Researcher: The target is the bacterial flagellar export chaperone FliS.

Target sequence: MSNPYASSAGNAYRETEILSATPGRLVVLTFDGLLAALARARVGITMGNDDVRIAGFDKARLMLGELLAALDVERGGDIARQLSGLYVFLLSELVTLGVRPDVATLDRITGIVRELRDAFHQIADTPRREVA

Starting nanobody, numbered sequentially: QVQLQESGGGLVQAGGSLRLSCAASGTIFAPFKMGWYRQAPGKERELVAGIALLGGTKYADSVKSRFTISRDNAKNTVYLQMNSLKPEDTAVYYCAARLLVDRSKLYWGQGTQVTVSS

Folding the sequences together gives this model.
Amino acid sequence: MSNPYASSAGNAYRETEILSATPGRLVVLTFDGLLAALARARVGITMGNDDVRIAGFDKARLMLGELLAALDVERGGDIARQLSGLYVFLLSELVTLGVRPDVATLDRITGIVRELRDAFHQIADTPRREVA
Amino acid sequence: QVQLQESGGGLVQAGGSLRLSCAASGTIFAPFKMGWYRQAPGKERELVAGIALLGGTKYADSVKSRFTISRDNAKNTVYLQMNSLKPEDTAVYYCAARLLVDRSKLYWGQGTQVTVSS
Repeated sequence: MSNPYASSAGNAYRETEILSATPGRLVVLTFDGLLAALARARVGITMGNDDVRIAGFDKARLMLGELLAALDVERGGDIARQLSGLYVFLLSELVTLGVRPDVATLDRITGIVRELRDAFHQIADTPRREVA
Repeated sequence: QVQLQESGGGLVQAGGSLRLSCAASGTIFAPFKMGWYRQAPGKERELVAGIALLGGTKYADSVKSRFTISRDNAKNTVYLQMNSLKPEDTAVYYCAARLLVDRSKLYWGQGTQVTVSS
């Protein structure tokens, strides 16, 4: 009996024998780190603290780069290619935000990242819940 | 700009089956969510089934167990397998898509008529 969610998105990331038995949960944790970094950047913008803002965006780009580098385009097929393109788009948006901070744009990007995170969480967690 | 091309509608007797298809084109990224809505005469458009790029699905209660949505990501095409059709399934069925990078827009196809006779 196969999980149709796992056959598509679960193959987008490389497995390693050193990591946990659930690679999908590692991806979700990486997205959580990215969301935390974006939240830190947001605090930096709202407080007018350039050091906090820059550190948040730097960490966010690093986390997104890790997601991109971990993709297995050979095994993951069209899903991995789609995710690669999305991550490159998001990296470009984060570069722009670092130069010209904008809370509304940051909130939009954060929403996109959260939707991705939630989609991977549902795949890693259980097929009992339907995704809207 | 995103274009959605539907096919597979038609006339079928109650208890029969139909398979709807919807191909998305004109987009760099595959739509993050795709799905089917339907509108019967004099009623509001309602969600029938949805499927996310990563594979999660959602169904209206009235079609659960009878309809199955699936997606071919390589072809940017979504399918709706409709089994055990009832006269109350008669409606225009619309394909819809939402891009992740522009979450404010919902794109629509032209619609395809499904008529279920008793």

All structures and binding outcomes here are computed predictions, and nothing is measured.

The first variant changes the binder's Arg103 to Ile in CDR3. The arginine lies against the target's Gly111 and Ile112 and forms a salt bridge with its Glu115. What happens?

Modeller: Predicted affinity holds steady, so the starting design remains the reference. Ile103 keeps only a contact with the target's Glu115. This salt bridge appears dispensable, perhaps because an exposed ion pair gains little over contact with water.

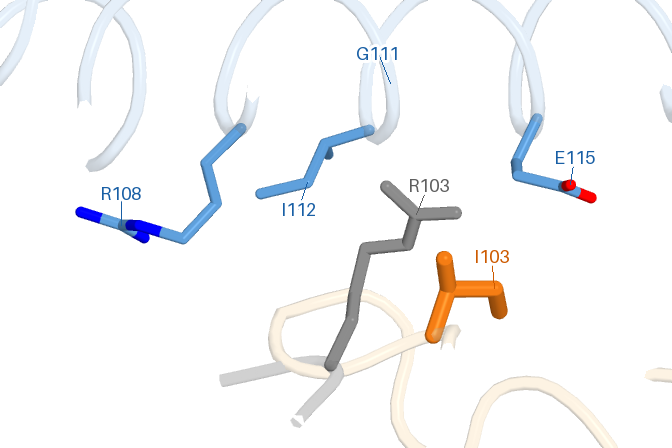
Arg103 to Ile near the target's Gly111, Ile112 and Glu115, with the old side chain gray, the new one orange and target residues blue. Throughout, dashed lines are the polar contacts of just the one model drawn; a bond that most other predictions lack is treated as absent in the text.

Researcher: What about Phe29 to Leu, Gly56 to Pro and Leu100 to Tyr together? In CDR1, Phe29 covers the target's Gly85, Leu86 and Phe89. Gly56 in CDR2 has no stable contact, and Leu100 in CDR3 nestles among the target's Leu86, Ile112, Glu115 and Leu116.

Modeller: This is a far poorer predicted binder, with no reliable placement on the target. Two hydrophobic contacts change shape while proline restricts a loop, and any of these could be responsible.

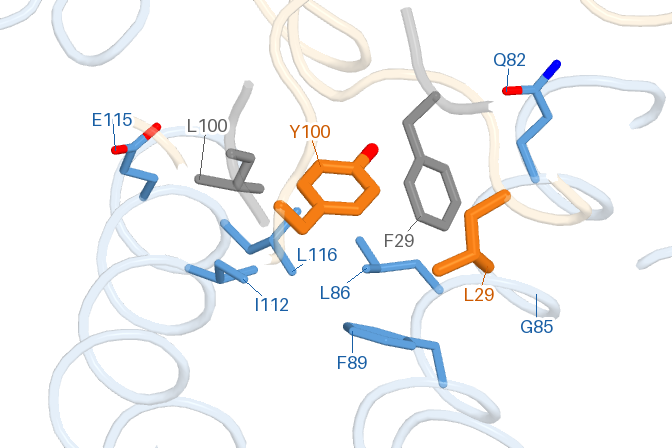
Leu100 to Tyr and Phe29 to Leu, with target residues including Leu86, Phe89, Ile112 and Leu116.

Researcher: Next is Leu54 to Lys in CDR2. The leucine touches the target's Ala9, Ala119, Phe120 and Ile123.

Modeller: Predicted affinity falls sharply, and the binding mode becomes uncertain. Those target residues are all nonpolar, so lysine would probably have to shed water with no acidic partner to compensate its charge.

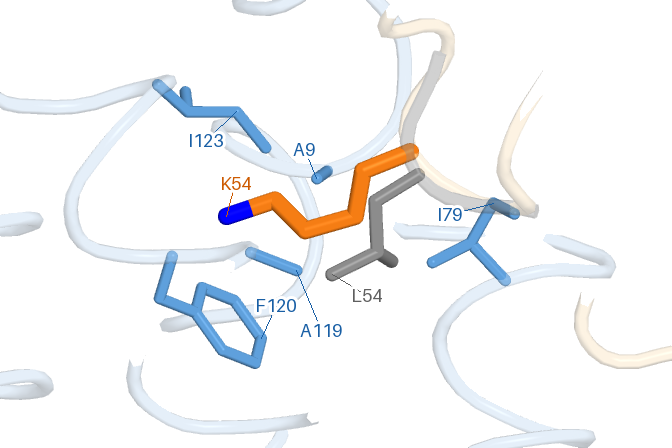
Leu54 to Lys, laid onto the reference pose near the target's Ala9, Ala119, Phe120 and Ile123.

Researcher: And Leu54 to Val, against that same nonpolar patch?

Modeller: That is predicted to be harmless, though no gain, and Leu54 stays. The binder shifts, with Val54 keeping the target's Ala119 and Phe120 and meeting Leu83 in place of Ala9 and Ile123. Taken with lysine, this suggests that hydrophobic character matters more here than exact length.

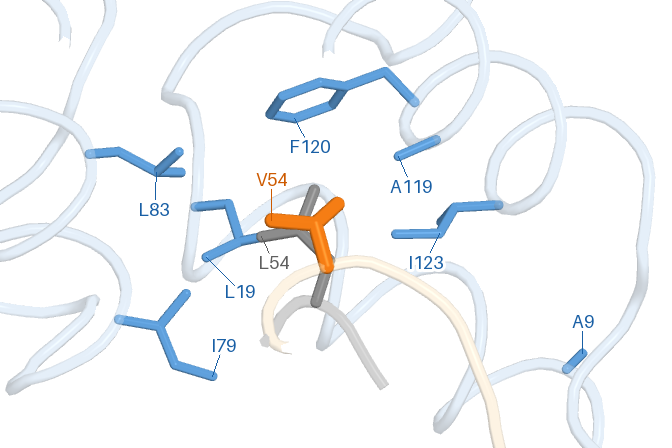
Leu54 to Val, with the target's Leu83, Ala119, Phe120 and Ile123.

Researcher: In CDR1, the backbone of Ala30 hydrogen-bonds to the target's Gln82. What does Ala30 to Thr do?

Modeller: It leaves predicted affinity about where it was, and is not kept. Thr30 preserves the backbone bond, adds another hydrogen bond to Gln82 and leans against it. The added bond may simply replace one to water.

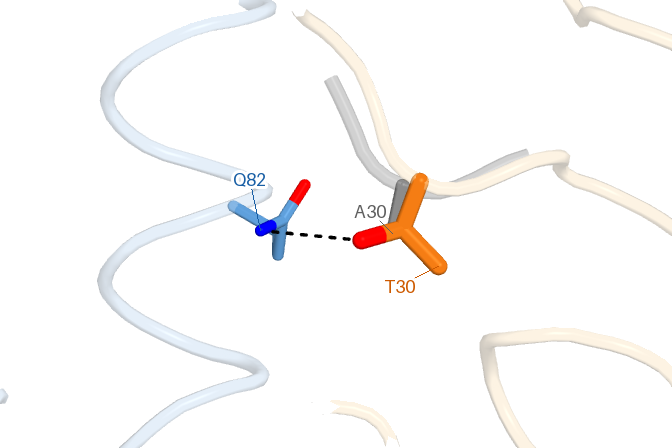
Ala30 to Thr beside the target's Gln82.

Researcher: How does Leu100 to Tyr fare alone, where leucine sits among the target's Leu86, Ile112, Glu115 and Leu116?

Modeller: It is predicted to be very harmful, and no dependable complex emerges. The site probably fits a branched aliphatic side chain but cannot accommodate a longer, rigid ring with a polar tip. This mutation could account for the earlier triple variant's result, leaving the effects of Leu29 and Pro56 unknown.

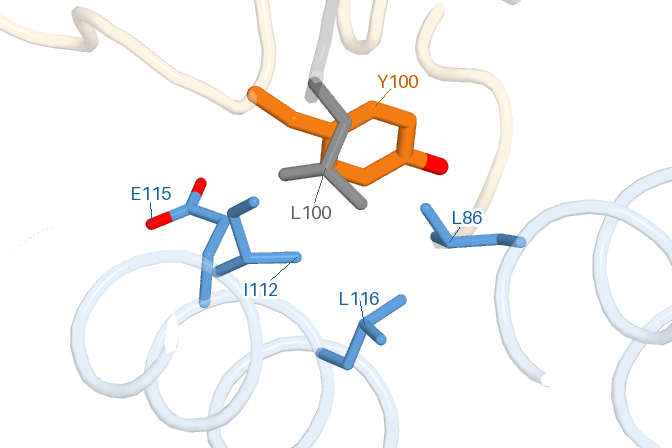
Leu100 to Tyr among the target's Leu86, Ile112, Glu115 and Leu116.

Researcher: Ile28 in CDR1 makes no consistent contact with the target. What comes of Ile28 to Arg?

Modeller: Predicted affinity rises, and this variant becomes the reference. Arg28 only grazes the target's Phe89, while the binder's Asp72 comes near the target's Asp78, an unfavorable pairing of like charges. These contacts do not really explain the gain. Arginine may suit an exposed position better than isoleucine, but that is a guess.

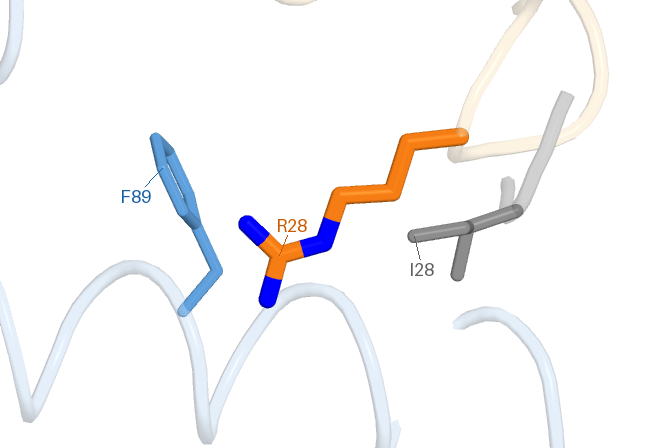
Ile28 to Arg near the target's Phe89.

Researcher: With Arg28 in place, Val101 in CDR3 rests on the target's Phe89 and Ile112. What about Val101 to Glu?

Modeller: The result is a poorer predicted binder. Glu101 makes no lasting contact with the target, probably because a carboxylate prefers water to a hydrophobic surface. The binder's Asp72 is no longer close to the target's Asp78, but that does not make up the loss.

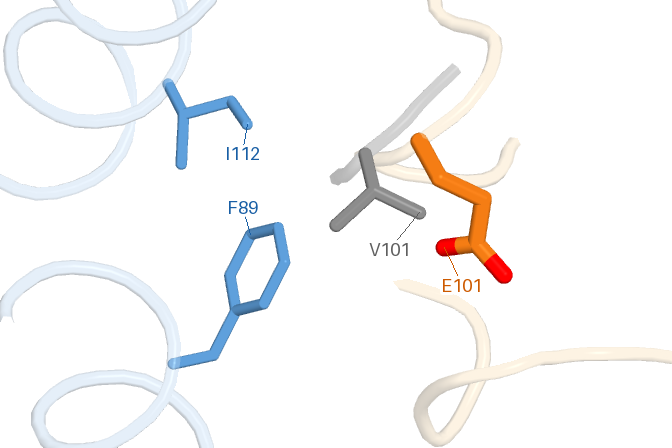
Val101 to Glu, with the target's Phe89 and Ile112.

Researcher: Now take Ala30 to Tyr. In this reference, the alanine touches the target's Gln82 as well as bonding to it through the backbone.

Modeller: The mutation is predicted to be neutral, so Ala30 stays. Tyr30 retains both interactions. Elsewhere, the binder's Asn73 meets the target's Ile79, and the Asp72 charge pairing disappears. Alanine, threonine and tyrosine all keep the backbone bond, which may be why the side chain matters so little.

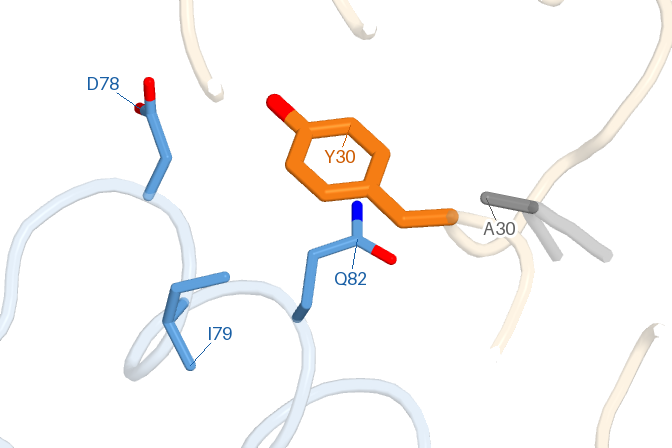
Ala30 to Tyr near the target's Asp78, Ile79 and Gln82.

Researcher: What about Val101 to Ile, again starting from contacts with the target's Phe89 and Ile112?

Modeller: Predicted affinity hardly moves, and the reference stands. Ile101 touches the target's Leu86 and Phe89, the binder's Arg103 picks up Ile112, and the Asp72 pairing is again absent. Unlike glutamate, either hydrophobic residue seems to cover Phe89 adequately.

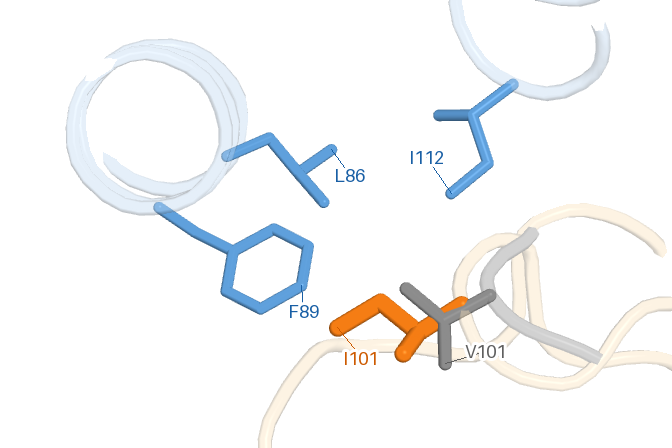
Val101 to Ile, with the target's Leu86, Phe89 and Ile112.

Researcher: Phe32 in CDR1 lies across the target's Glu115, Leu116 and Ala119. How does Phe32 to Tyr turn out?

Modeller: It is predicted to be harmful. Tyr32 still touches Glu115 and hydrogen-bonds to its backbone, but loses Leu116 and Ala119. The binder's Leu54 also leaves the target's Ile123, and its framework Ala74 loses a backbone hydrogen bond to the target's Asp78, as Asp72 moves away too. Satisfying the hydroxyl may pull the ring off its nonpolar seat.

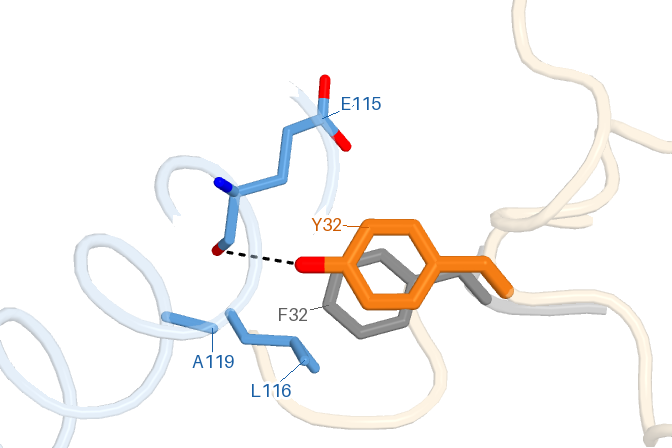
Phe32 to Tyr beside the target's Glu115, Leu116 and Ala119.

Researcher: The next variant combines Phe29 to Tyr, Leu53 to Phe and Val101 to Ser. Phe29 contacts the target's Gly85, Leu86 and Phe89, Leu53 in CDR2 its Gln82, and Val101 its Phe89 and Ile112.

Modeller: Predicted affinity falls steeply, and the nanobody has no well-defined position. Hydroxyls arrive on both residues that cover the target's Phe89, which could weaken that hydrophobic patch. The bulkier Phe53 might also contribute, and the effects cannot be separated.

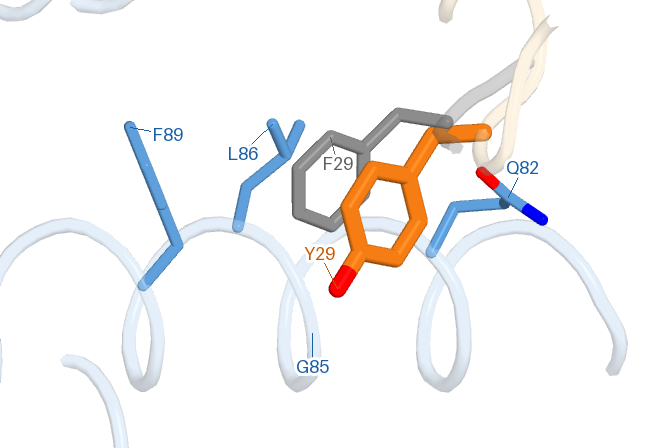
Phe29 to Tyr, laid onto the reference pose near the target's Gly85, Leu86 and Phe89.

Researcher: Consider Phe32 to Met, Leu54 to Met and Leu100 to Arg. Phe32 meets the target's Glu115, Leu116 and Ala119, and Leu54 its Ala9, Leu83, Ala119, Phe120 and Ile123. Leu100 occupies the site around its Leu86 and Ile112.

Modeller: Together they make a much poorer predicted binder, without a trustworthy pose. Arg100 is a plausible culprit, since it brings bulk and charge to a mostly nonpolar site, but the flexible methionines may also fit less well.

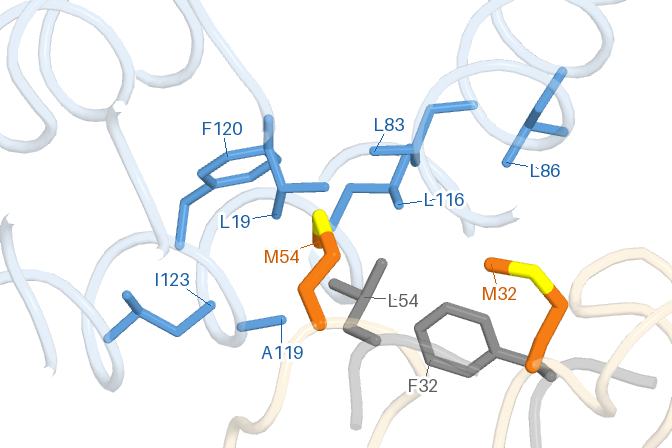
Leu54 to Met and Phe32 to Met, with target residues including Leu83, Leu116, Ala119 and Phe120.

Researcher: And Arg28 to Gln, Phe32 to Gln and Leu54 to Asn? Arg28 brushes the target's Phe89, while Phe32 and Leu54 cover the stretch around its Leu116, Ala119 and Phe120.

Modeller: The combination is predicted to be severely harmful, and its docking is unresolved. Polar amides probably substitute badly for two hydrophobic side chains, and the helpful Arg28 is gone too. No single mutation can be assigned the loss.

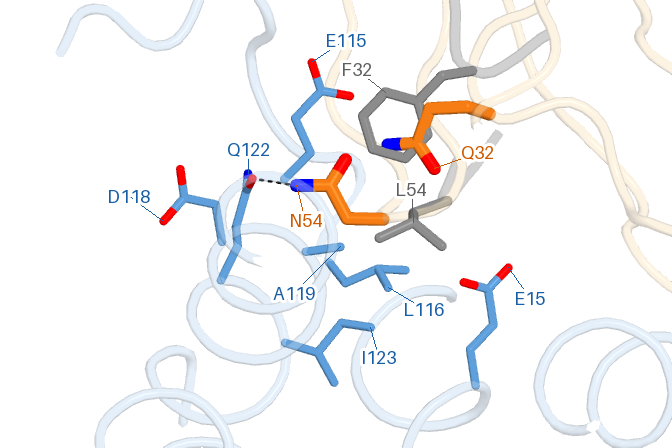
Leu54 to Asn and Phe32 to Gln, with target residues including Glu115, Leu116, Ala119 and Ile123.

Researcher: What about Phe32 to Trp, Ala52 to Glu and Asp102 to Glu? Phe32 touches the target's Glu115, Leu116 and Ala119. Neither Ala52 in CDR2 nor Asp102 in CDR3 has a regular contact.

Modeller: This is a better predicted binder, and all three mutations join Arg28 in the reference. Trp32 keeps the phenylalanine's contacts and adds a hydrogen bond to Glu115. Glu52 skims the target's Ala119 and Gln122, while Glu102 stays clear. The binder's Lys33 gains a salt bridge to Glu115, its Arg103 touches the target's Ile112, and the Asp72 pairing goes. An indole can donate a hydrogen bond while covering nonpolar surface, which is an appealing explanation, but the gain belongs to the set.

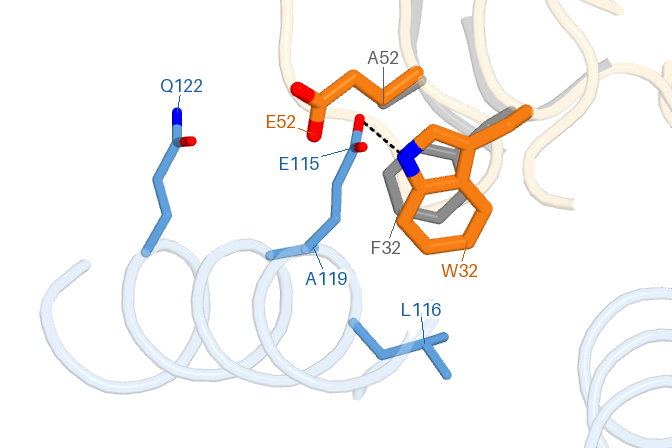
Phe32 to Trp and Ala52 to Glu, with the target's Glu115, Leu116, Ala119 and Gln122.

Researcher: From there, what does Trp32 to Tyr do? The tryptophan bonds to the target's Glu115 and spans Leu116 and Ala119.

Modeller: Predicted affinity falls a long way. Tyr32 touches only Glu115, without the hydrogen bond, and the binder's Arg98 loses a salt bridge to that same residue. In both backgrounds tyrosine gives up Leu116 and Ala119, suggesting that an aromatic ring is not enough unless it covers them.

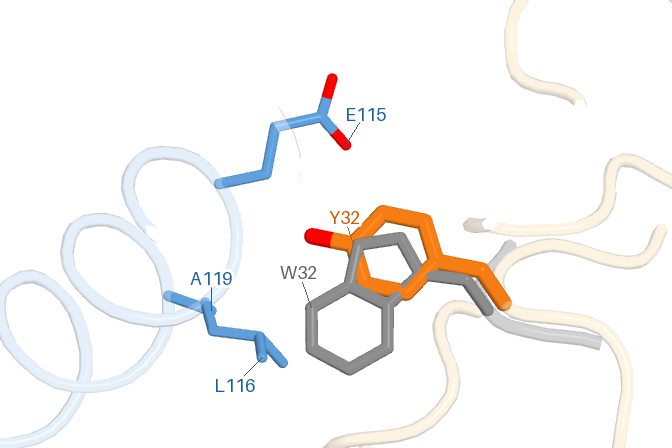
Trp32 to Tyr beside the target's Glu115, Leu116 and Ala119.

Researcher: In CDR3, take Arg98 to Ser, Leu100 to Tyr and Val101 to Ile. Arg98 pairs with the target's Glu115, Leu100 sits among its Leu86, Ile112, Glu115 and Leu116, and Val101 touches its Phe89.

Modeller: The variant is predicted to be very harmful, with no convincing arrangement on the target. Tyr100 is the leading suspect, given its effect alone, whereas Ile101 was tolerated earlier. The cost of removing Arg98 remains unknown.

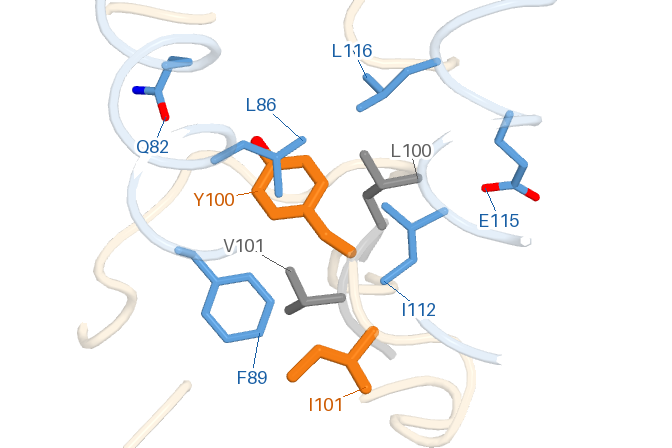
Val101 to Ile and Leu100 to Tyr, with target residues including Leu86, Phe89, Ile112 and Leu116.

Researcher: And Trp32 to Val, replacing the ring that lies over the target's Glu115, Leu116 and Ala119?

Modeller: That gives a far poorer predicted binder. The pose shifts and Val32 touches only Glu115. The binder's Lys33 loses its salt bridge to Glu115, and its Ala74 loses the backbone bond to the target's Asp78. Valine is hydrophobic but probably too short to bridge this surface.

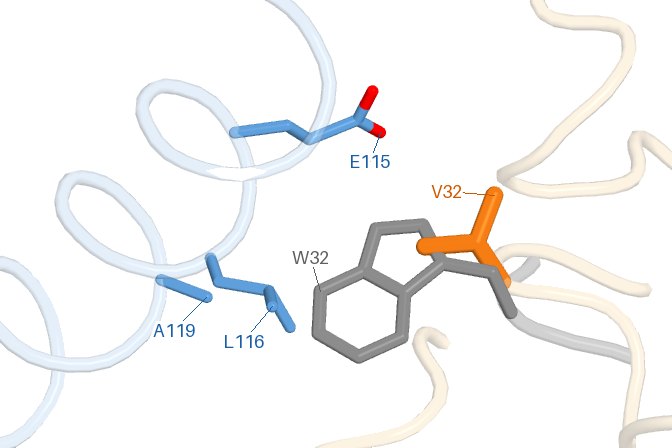
Trp32 to Val beside the target's Glu115, Leu116 and Ala119.

Researcher: Which design comes out best overall?

Modeller: The one carrying Ile28 to Arg, Phe32 to Trp, Ala52 to Glu and Asp102 to Glu. It is a far better predicted binder than the start, although its modelled interface is only moderately confident.

Final sequence: QVQLQESGGGLVQAGGSLRLSCAASGTRFAPWKMGWYRQAPGKERELVAGIELLGGTKYADSVKSRFTISRDNAKNTVYLQMNSLKPEDTAVYYCAARLLVERSKLYWGQGTQVTVSS

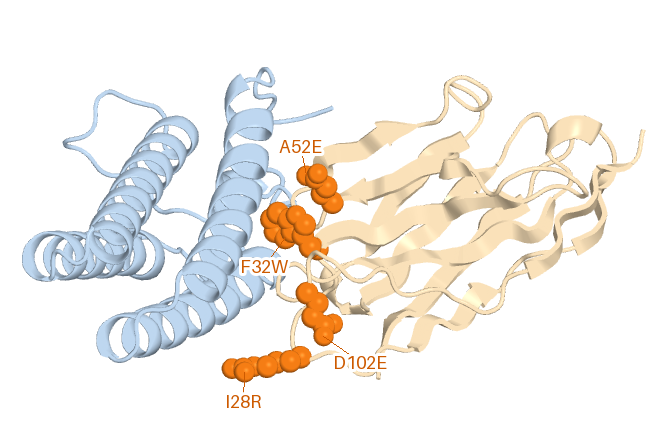
The final complex, with the target pale blue, the binder pale orange and side chains that differ from the start as orange spheres.

Researcher: So what does FliS want from a binder?

Modeller: The predictions favor well-fitted hydrophobic side chains along its helices. The binder's position 100 suits leucine, set among the target's Leu86, Ile112 and Leu116. Position 32 suits a broad ring that covers the target's Leu116 and Ala119, with tryptophan in the best design. Position 54 takes leucine or valine against the target's Ala119 and Phe120, and position 101 valine or isoleucine against its Phe89. The binder's Phe29 also covers Phe89, though it is never changed alone.

Around this core, the binder's Lys33, Arg98 and Arg103 pair with the target's Glu115, although Arg103 was replaceable in the starting design. Backbone bonds run from the binder's Ala30 and Ala74 to the target's Gln82 and Asp78, and position 30 tolerates varied side chains. Arginine is favored over isoleucine at 28, for unclear reasons.

The predictions argue against lysine at 54, glutamate at 101, tyrosine at 100, and tyrosine or valine at 32. They also disfavor gaining a hydrogen bond at the expense of hydrophobic contact.